# Designing a minibinder against a Clostridium NUDIX protein

The target was a NUDIX domain-containing protein from Clostridium, or possibly one domain of it.

Target sequence: MAKRRSKEVRVLSKLRARAIIPYEECILLIHRIREEQGAKLDYYVFPGGGVEDGENEEQCVIREVYEELGIDIKVCREIYRLRNNGEVEIFFLAEYIGGEIGTGNGAEFLCKDNGVYIPTIVPINKLKDIPLIDVVRDTLVSDLYRYKRFDCIKKREL

Starting 65-residue binder: SRRARIIRRLYKKADPMHGSKQFFSQRFRKAAEAGDVVEAERIAATARRVMAGQQREYERLEARL

Backbone model:
């Protein structure tokens, strides 16, 4: 039997880029509030999204952070890469270099079908208390404990 | 194009499905760690209903490709 080269591979083999943006003793996240199937969902994501035609992963995360947080970032380096069911998600360490946090105006803020996107500054010692992708969150907390500083974290495949 | 627009919408449908997993997983774990079996079962039942509905909507949109 040939490999699974069906529509699933084409649709689900997508690349996403996310930013880990330190801010004082915190990081910058997006708090999502949505209603789905009669239930209220309340979770956090690292700012970012799907890589679109005509851009690379670094350009994607810069664009998404500007849209979602209204800030400029310098992409420092990839520190995590997550592979899951044909999707690849790259996490860049990034430096906040300009703009006013919370002034994003991307399409996500203008479309009510997407729910609410709330820029949020979260203390690192509170990350375990919120619904955030746990493999990345837990690895980040462990790496900060081990290496002490963001710029000392060693690249990992998760 | 029409196909590219549908694919972009599938991306937007997939994002909240990932968020649902994180939300319900954390709430379930919290209830289980507290020994609240009734609450844990209620969370699991809600998660099944929500995620099944999300999956149906995703599949309905995907069928338009």
């Amino acid at each position: 039997m040939a490999k699974r080269r069906s529509k699933e591979v084409r649709v689900l083999s997508k690349l996403r880029a996310r930013a880990i943006i330190p801010y004082e003793e915190c990081i910058l996240l997006i708090h999502r509030i949505r209603e789905e199937q009669g239930a209220k969902l309340d979770y956090y994501v690292f700012p970012g999204g799907g890589v679109e035609d005509g851009e690379n992963e670094e350009q994607c995360v810069i664009r998404e952070v500007y849209e979602e947080l209204g800030i400029d970032i310098k992409v420092c380096r990839e520190i995590y890469r997550l592979r899951n069911n044909g999707e690849v998600e790259i996490f860049f360490l990034a430096e906040y270099i300009g703009g006013e946090i919370g002034t994003g105006n991307g399409a996500e803020f203008l479309c009510k079908d997407n729910g609410v996107y709330i820029p949020t500054i979260v203390p690192i010692n509170k990350l375990k208390d919120i619904p955030l992708i746990d493999v990345v969150r837990d690895t980040l907390v462990s790496d900060l404990y081990r290496y002490k500083r963001f710029d000392c974290i060693k690249k990992r495949e998760l | 194009s029409r196909r590219a627009r549908i694919i972009r919408r599938l991306y937007k449908k997939a994002d909240p499905m990932h968020g649902s997993k994180q939300f319900f997983s954390q709430r379930f774990r919290k209830a289980a760690e507290a020994g609240d079996v009734v609450e844990a079962e209620r969370i699991a039942a809600t998660a099944r209903r929500v995620m099944a509905g999300q999956q149906r909507e995703y599949e309905r949109l995907e069928a338009r490709l």

The site spanned the target strands carrying Arg16, Arg34, Leu41 and Glu87, along with neighbouring loops. The binder's first helix made most of the contacts, while its second lay beside target Glu36 and Gln37.

All structures and binding effects here were computed, not measured. Each mutant was built from and compared with the best design so far, called the parent, and its changes were carried forward only where stated. Changed positions always belong to the binder.

## 1. Ala14 to Asp

Changing Ala14 to Asp in the first helix was predicted to weaken binding severely. The alanine had only grazed target Arg16, and the mutant could not be placed reliably. Despite the nearby positive charge, there may have been too little room or water for a carboxylate.

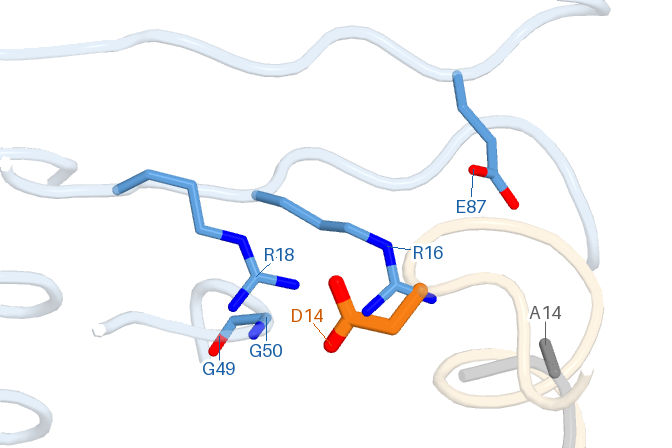
Ala14 to Asp near target Arg16, Arg18 and Glu87, with the mutant overlaid on the parent's pose (old side chain gray, new orange, target blue). Dashes in these pictures mark polar contacts in a single prediction; the text goes by what most predictions agree on, which may be fewer bonds.

## 2. Lys12 to Arg

With Lys12 changed to Arg, the modelled interface improved greatly. The lysine had hardly reached target Glu108, whereas arginine formed a salt bridge with it. The binder also shifted, bringing its Tyr11 against target Glu52 and Asp53 while loosening contacts near target Leu132. The gain may have owed as much to this repositioning as to the bridge. Arg12 was kept.

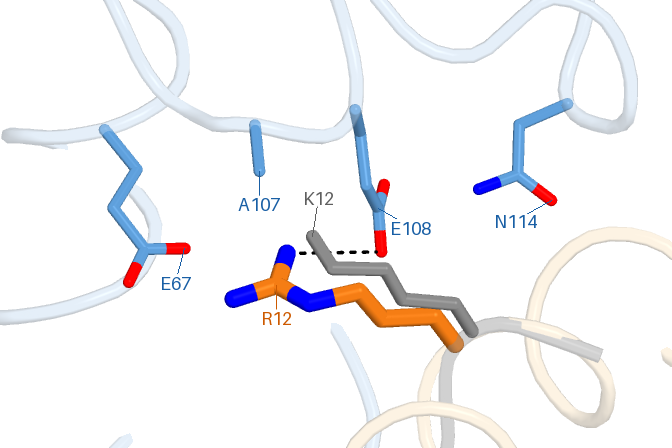
Lys12 to Arg near target Glu67, Glu108 and Asn114, with the old binder overlaid on the new pose.

## 3. Asp15 to Asn, Pro16 to Asp, Gln54 to Met

Together, Asp15 to Asn, Pro16 to Asp and Gln54 to Met were expected to enhance affinity. Asn15 replaced a salt bridge to target Arg16 with hydrogen bonds to that residue and the target's Gly50 backbone. Asp16 retained proline's contacts with target Arg34 and added salt bridges to it and Arg32. On the second helix, Met54 rested against target Glu36, as glutamine had. The new charge pairing was a plausible cause, though no change was isolated. All three were kept.

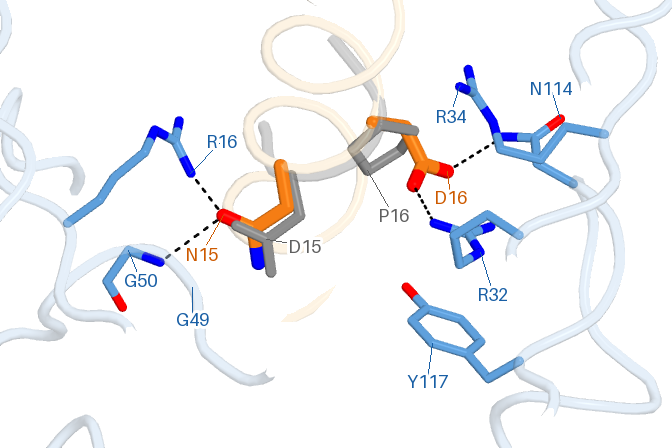
Pro16 to Asp and Asp15 to Asn, with target Arg16, Arg32, Arg34 and Gly50.

## 4. Glu57 to Ser

Changing Glu57 to Ser left predicted binding about the same. On the second helix, the glutamate had hydrogen-bonded to target Gln37 while sitting near the like charge of target Glu36. Serine reached neither, so the lost bond and the relieved repulsion may have cancelled.

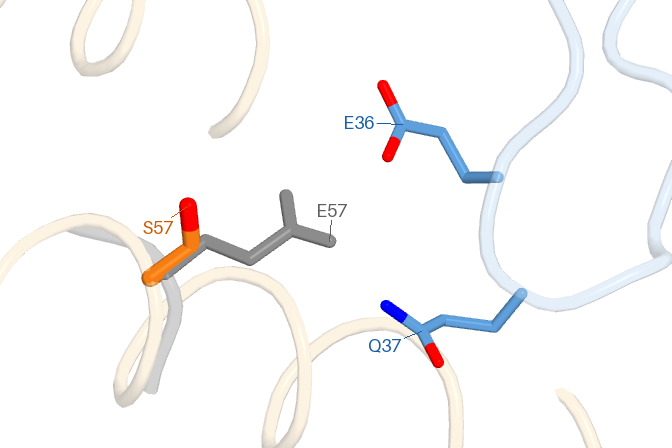
Glu57 to Ser beside target Glu36 and Gln37.

## 5. Glu57 to Gln

Glu57 to Gln was expected neither to help nor to hurt. Glutamine retained the length without the charge, but only brushed target Glu36 and Gln37. Binder Asp16 also lost its salt bridge to target Arg34, at no evident cost. Position 57 seemed to contribute little overall.

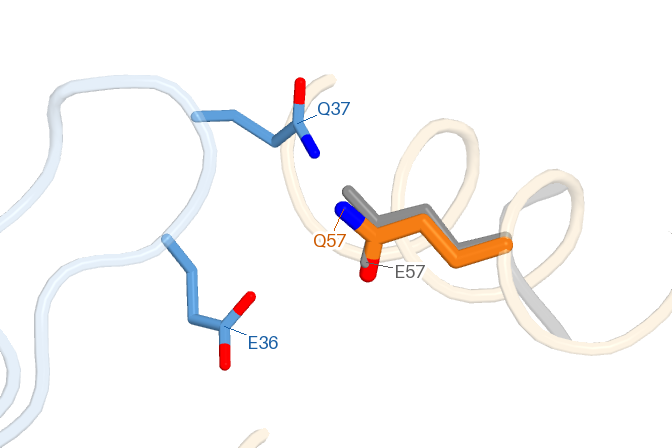
Glu57 to Gln beside target Glu36 and Gln37.

## 6. Ser20 to Gln

The modelled interface deteriorated when Ser20 was changed to Gln. Serine had hydrogen-bonded to target Arg34, but the longer glutamine bonded to target Tyr43 instead. The binder moved, and its residues 11, 14 and 15 lost hydrogen bonds. New salt bridges from binder Arg12 to target Glu64, Glu67 and Glu68 apparently did not compensate.

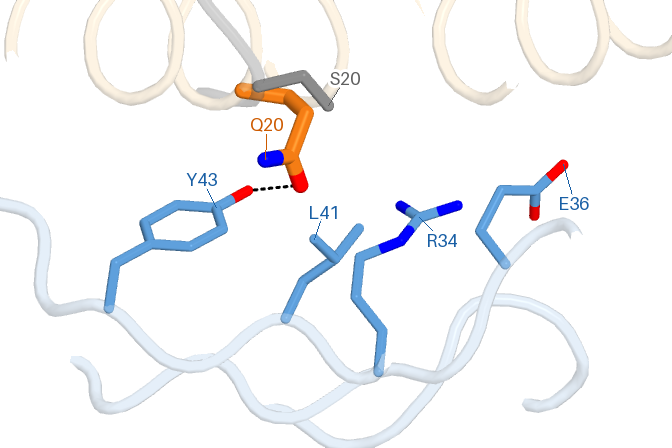
Ser20 to Gln among target Arg34, Glu36, Leu41 and Tyr43.

## 7. Arg12 to Ile

Changing Arg12 to Ile had little effect on predicted affinity. In this parent, the arginine no longer bridged to target Glu108 and merely skimmed target Phe109. Isoleucine made similarly faint contact with target Asn114. Whatever arginine had offered earlier, its charge now appeared dispensable.

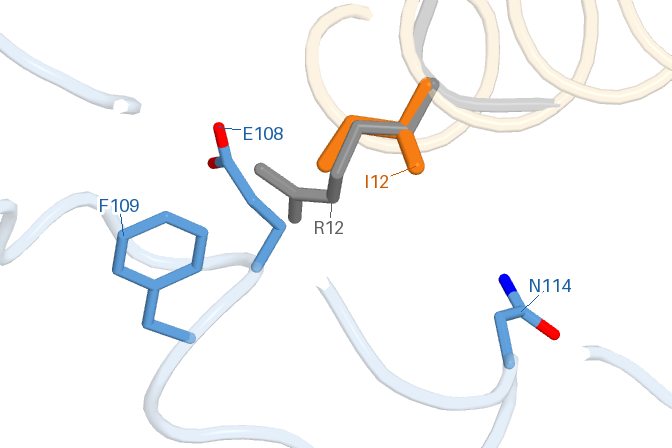
Arg12 to Ile near target Glu108, Phe109 and Asn114.

## 8. Tyr11 to Lys, Gly19 to Phe, Arg29 to Glu

The combination of Tyr11 to Lys, Gly19 to Phe and Arg29 to Glu was expected to reduce affinity. Tyrosine had lain against target Val11, Leu12 and Glu52 and bonded to the Asp53 backbone, whereas lysine offered only a salt bridge to Glu52. Phe19 filled space beside target Arg18, Tyr43 and Val45, and Glu29 gave up arginine's salt bridge to target Asp134. The binder also shifted. Any of these first-helix changes could have been responsible.

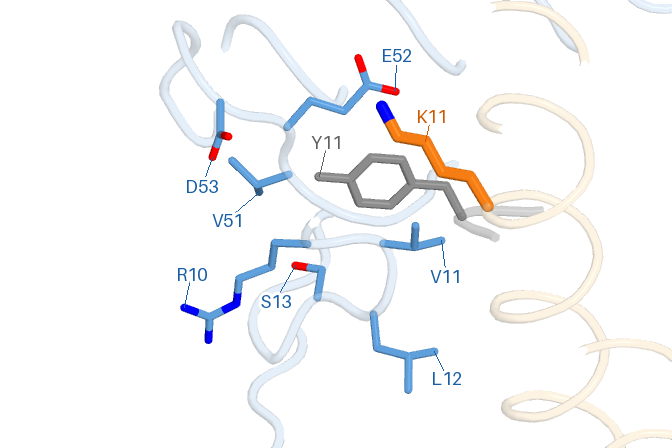
Tyr11 to Lys beside target Val11, Leu12, Glu52 and Asp53.

## 9. Tyr11 to Phe, Ser20 to Ala, Phe23 to Tyr

A mutant carrying Tyr11 to Phe, Ser20 to Ala and Phe23 to Tyr was predicted to bind more weakly. Phe11 still lay against the target but could not bond to its Asp53 backbone, and Ala20 could not bond to target Arg34. Tyr23 preserved contact with target Leu41, Asp42 and Tyr43 and added a bond to the Lys40 backbone. The removed hydroxyls may have mattered more than the added one, though their effects were not separated.

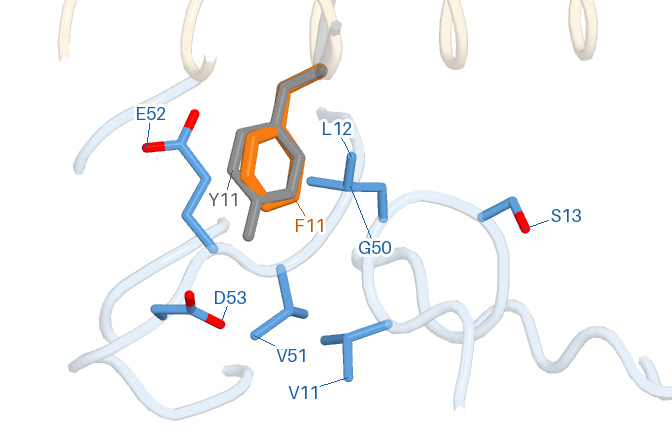
Tyr11 to Phe beside target Leu12, Val51, Glu52 and Asp53.

## 10. Asp16 to Tyr, Thr46 to Ser, Gly53 to Glu

Combining Asp16 to Tyr, Thr46 to Ser and Gly53 to Glu was expected to hurt badly. No dependable binding arrangement emerged. On the second helix, Thr46 and Gly53 had only skirted target Ala39 and Gln37, whereas Asp16 had paired with target Arg32 and Arg34. Replacing that charge with a bulky ring was the likeliest cause, although Glu53 might also have crowded the target loop.

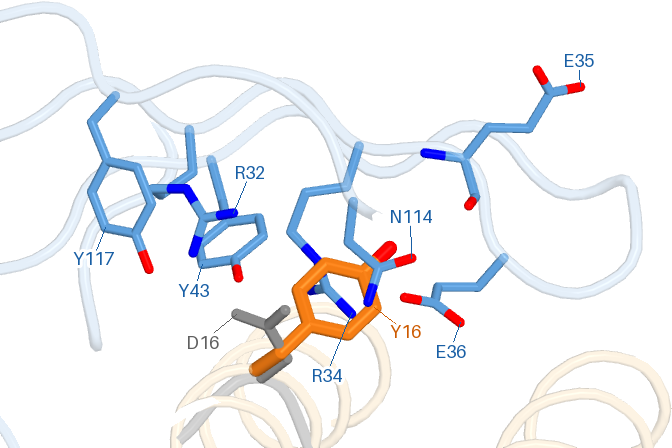
Asp16 to Tyr near target Arg32, Arg34 and Tyr117, with the mutant overlaid on the parent's pose.

## 11. Lys21 to Glu

After Lys21 was changed to Glu, the modelled interface was about as good as before. The lysine's salt bridge to target Glu87 disappeared, and glutamate found no lasting partner. That bridge was probably worth little, as is common for pairs exposed to water.

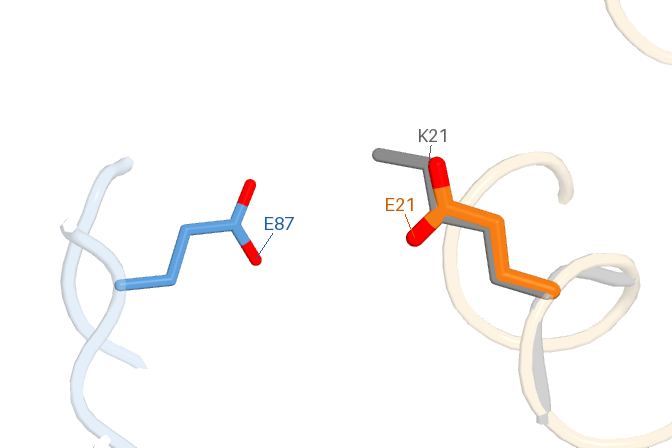
Lys21 to Glu near target Glu87.

## 12. Asn15 to Asp

Returning Asn15 to Asp made no clear difference to predicted binding. Hydrogen bonds to target Arg16 and the Gly50 backbone gave way to salt bridges with target Arg16 and Arg18. Either small polar residue seemed to suit this spot, suggesting that the gain in mutant 3 came from its other changes.

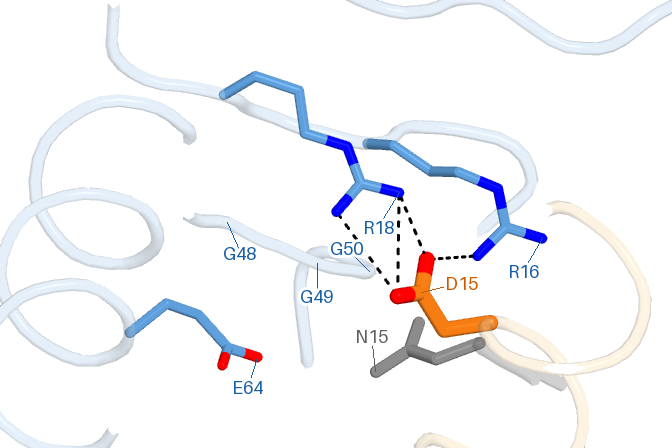
Asn15 to Asp beside target Arg16, Arg18 and Gly50.

## 13. Gln22 to Arg, Arg49 to Ser, Glu59 to Lys

Gln22 to Arg, Arg49 to Ser and Glu59 to Lys together left expected affinity essentially unchanged. Arg22 stayed against target Ile133 and traded a bond to the Tyr44 backbone for a salt bridge to Glu89, but approached the positive target Arg18. Ser49 lost arginine's bond to the target's Gln37 backbone, and position 59 made no stable contact either way. Gains and losses may have balanced.

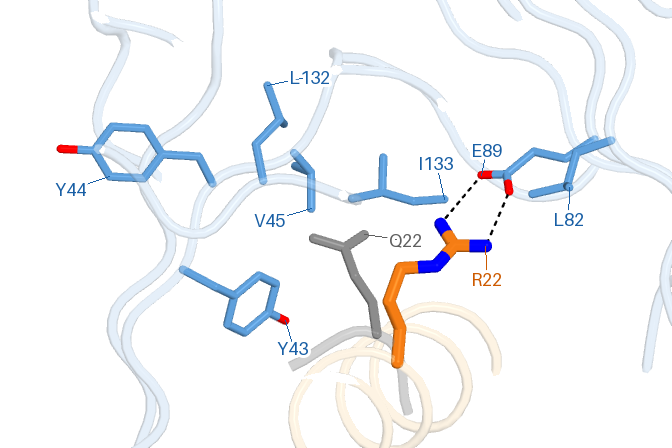
Gln22 to Arg among target Tyr44, Glu89 and Ile133.

## 14. Asp16 to Gln

Changing Asp16 to Gln was predicted to weaken binding. Glutamine lay against target Asn114 and Tyr117, hydrogen-bonding to the latter, but abandoned the salt bridges to target Arg32 and Arg34. Binder residues 11, 14 and 15 also lost hydrogen bonds. This single change supported the idea that a short acidic side chain anchored the helix here.

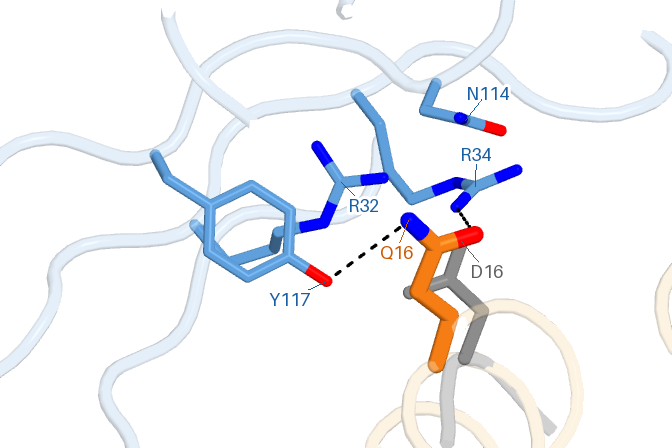
Asp16 to Gln among target Arg32, Arg34, Asn114 and Tyr117.

## 15. Ser20 to Trp

Ser20 to Trp was expected to reduce affinity sharply. The large ring pressed against target Arg34 and Leu41 in place of serine's hydrogen bond to Arg34. The binder shifted, and its Asp16 lost a backbone bond to that same arginine. As with glutamine, the side chain was probably too large to let the helix sit as before.

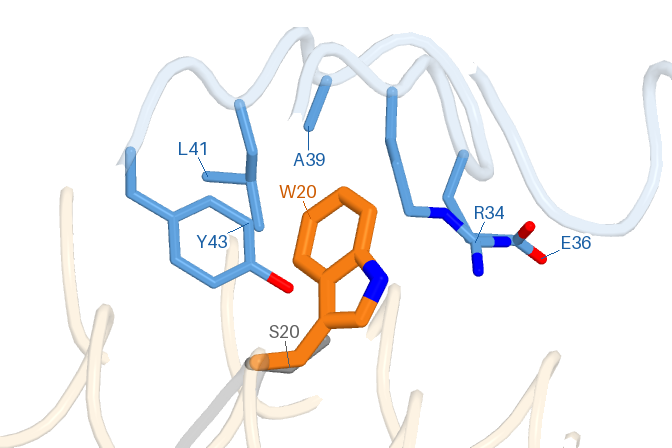
Ser20 to Trp among target Arg34, Leu41 and Tyr43.

## 16. Asn15 to Ile

With Asn15 changed to Ile, the modelled interface deteriorated markedly. Isoleucine lay against target Arg18 and Val45, without asparagine's bonds to target Arg16 and Gly50. The binder moved, pulling its Tyr11 away from target Glu52 and Asp53. A branched hydrophobic group apparently could not satisfy the polar partners that Asn and Asp had served.

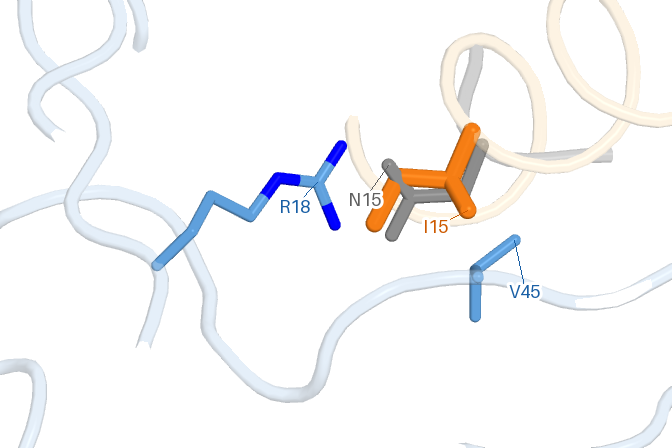
Asn15 to Ile near target Arg18 and Val45, with the old binder overlaid on the new pose.

## 17. Leu10 to Met

Predicted binding held steady when Leu10 was changed to Met. Leucine had only just reached target Leu12, and methionine made no persistent contact. This first-helix position probably lay too far toward the edge for the swap to matter.

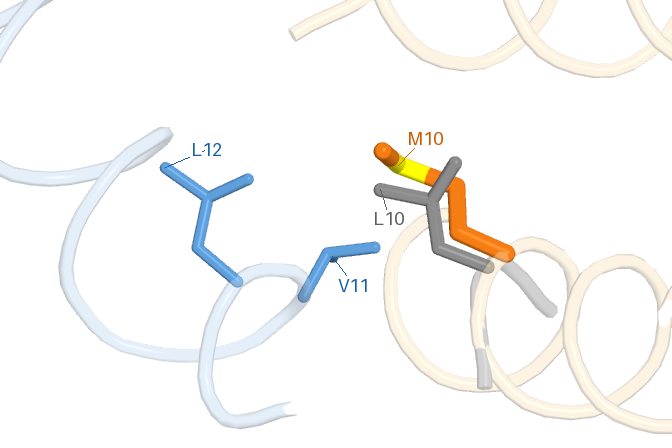
Leu10 to Met near target Val11 and Leu12.

## 18. Gly19 to Glu

Changing Gly19 to Glu was expected to help. Glycine had scarcely contacted target Arg34 and Tyr43. Glutamate formed salt bridges with target Arg18 and Arg32, hydrogen-bonded to Tyr43, and lay against that ring and Val45. Phenylalanine had reached the same area in mutant 8, but glutamate also matched its charge, which probably outweighed the bonds lost to the target's Gly50 and Tyr44 backbone. Glu19 was kept.

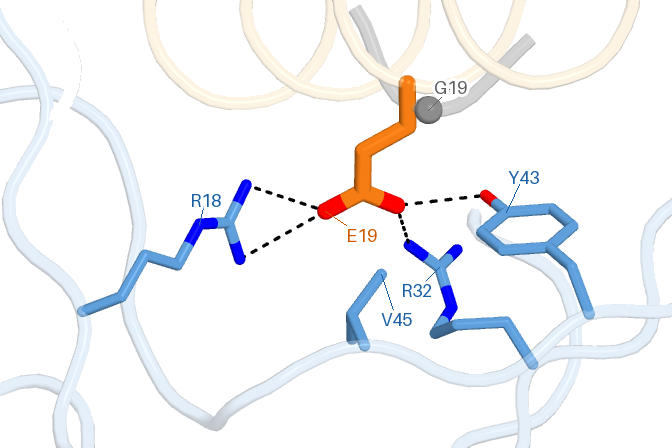
Gly19 to Glu among target Arg18, Arg32, Tyr43 and Val45.

## The final design

Mutant 18 was the best overall, with a confidently modelled interface and much stronger predicted binding than the starting design. It carried Lys12 to Arg, Asp15 to Asn, Pro16 to Asp, Gly19 to Glu and Gln54 to Met.

Final sequence: SRRARIIRRLYRKANDMHESKQFFSQRFRKAAEAGDVVEAERIAATARRVMAGMQREYERLEARL

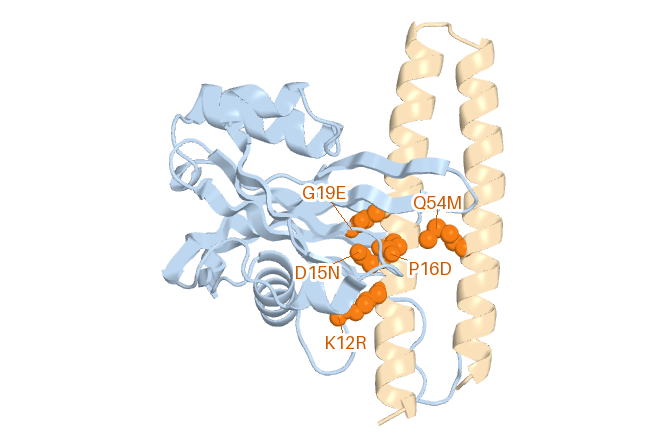
The final complex, with the target pale blue, the binder pale orange and side chains that differ from the start as orange spheres.

## What this target wants from a binder

The predictions favored a first helix that met the target's arginine cluster with acidic and small polar groups. On the binder, that meant Asp16 facing target Arg32 and Arg34, Glu19 facing target Arg18 and Arg32, and Asn or Asp at 15. They also favored staying small at binder positions 14 and 20, with Ala and Ser respectively.

Aromatic residues flanked this core: binder Tyr11 lay by target Glu52 and Asp53, and binder Phe23 and Phe24 covered target Leu41, though none was tested alone. Arg was favored over Lys at binder position 12, but Ile later did as well. Binder positions 10, 21 and 57 tolerated the changes tried.

The predictions argued against Asp at binder position 14, a hydrophobic residue such as Ile at 15, loss of the acid at 16, and bulk at 20. New contacts were generally a poor trade when they displaced the helix from its existing polar partners.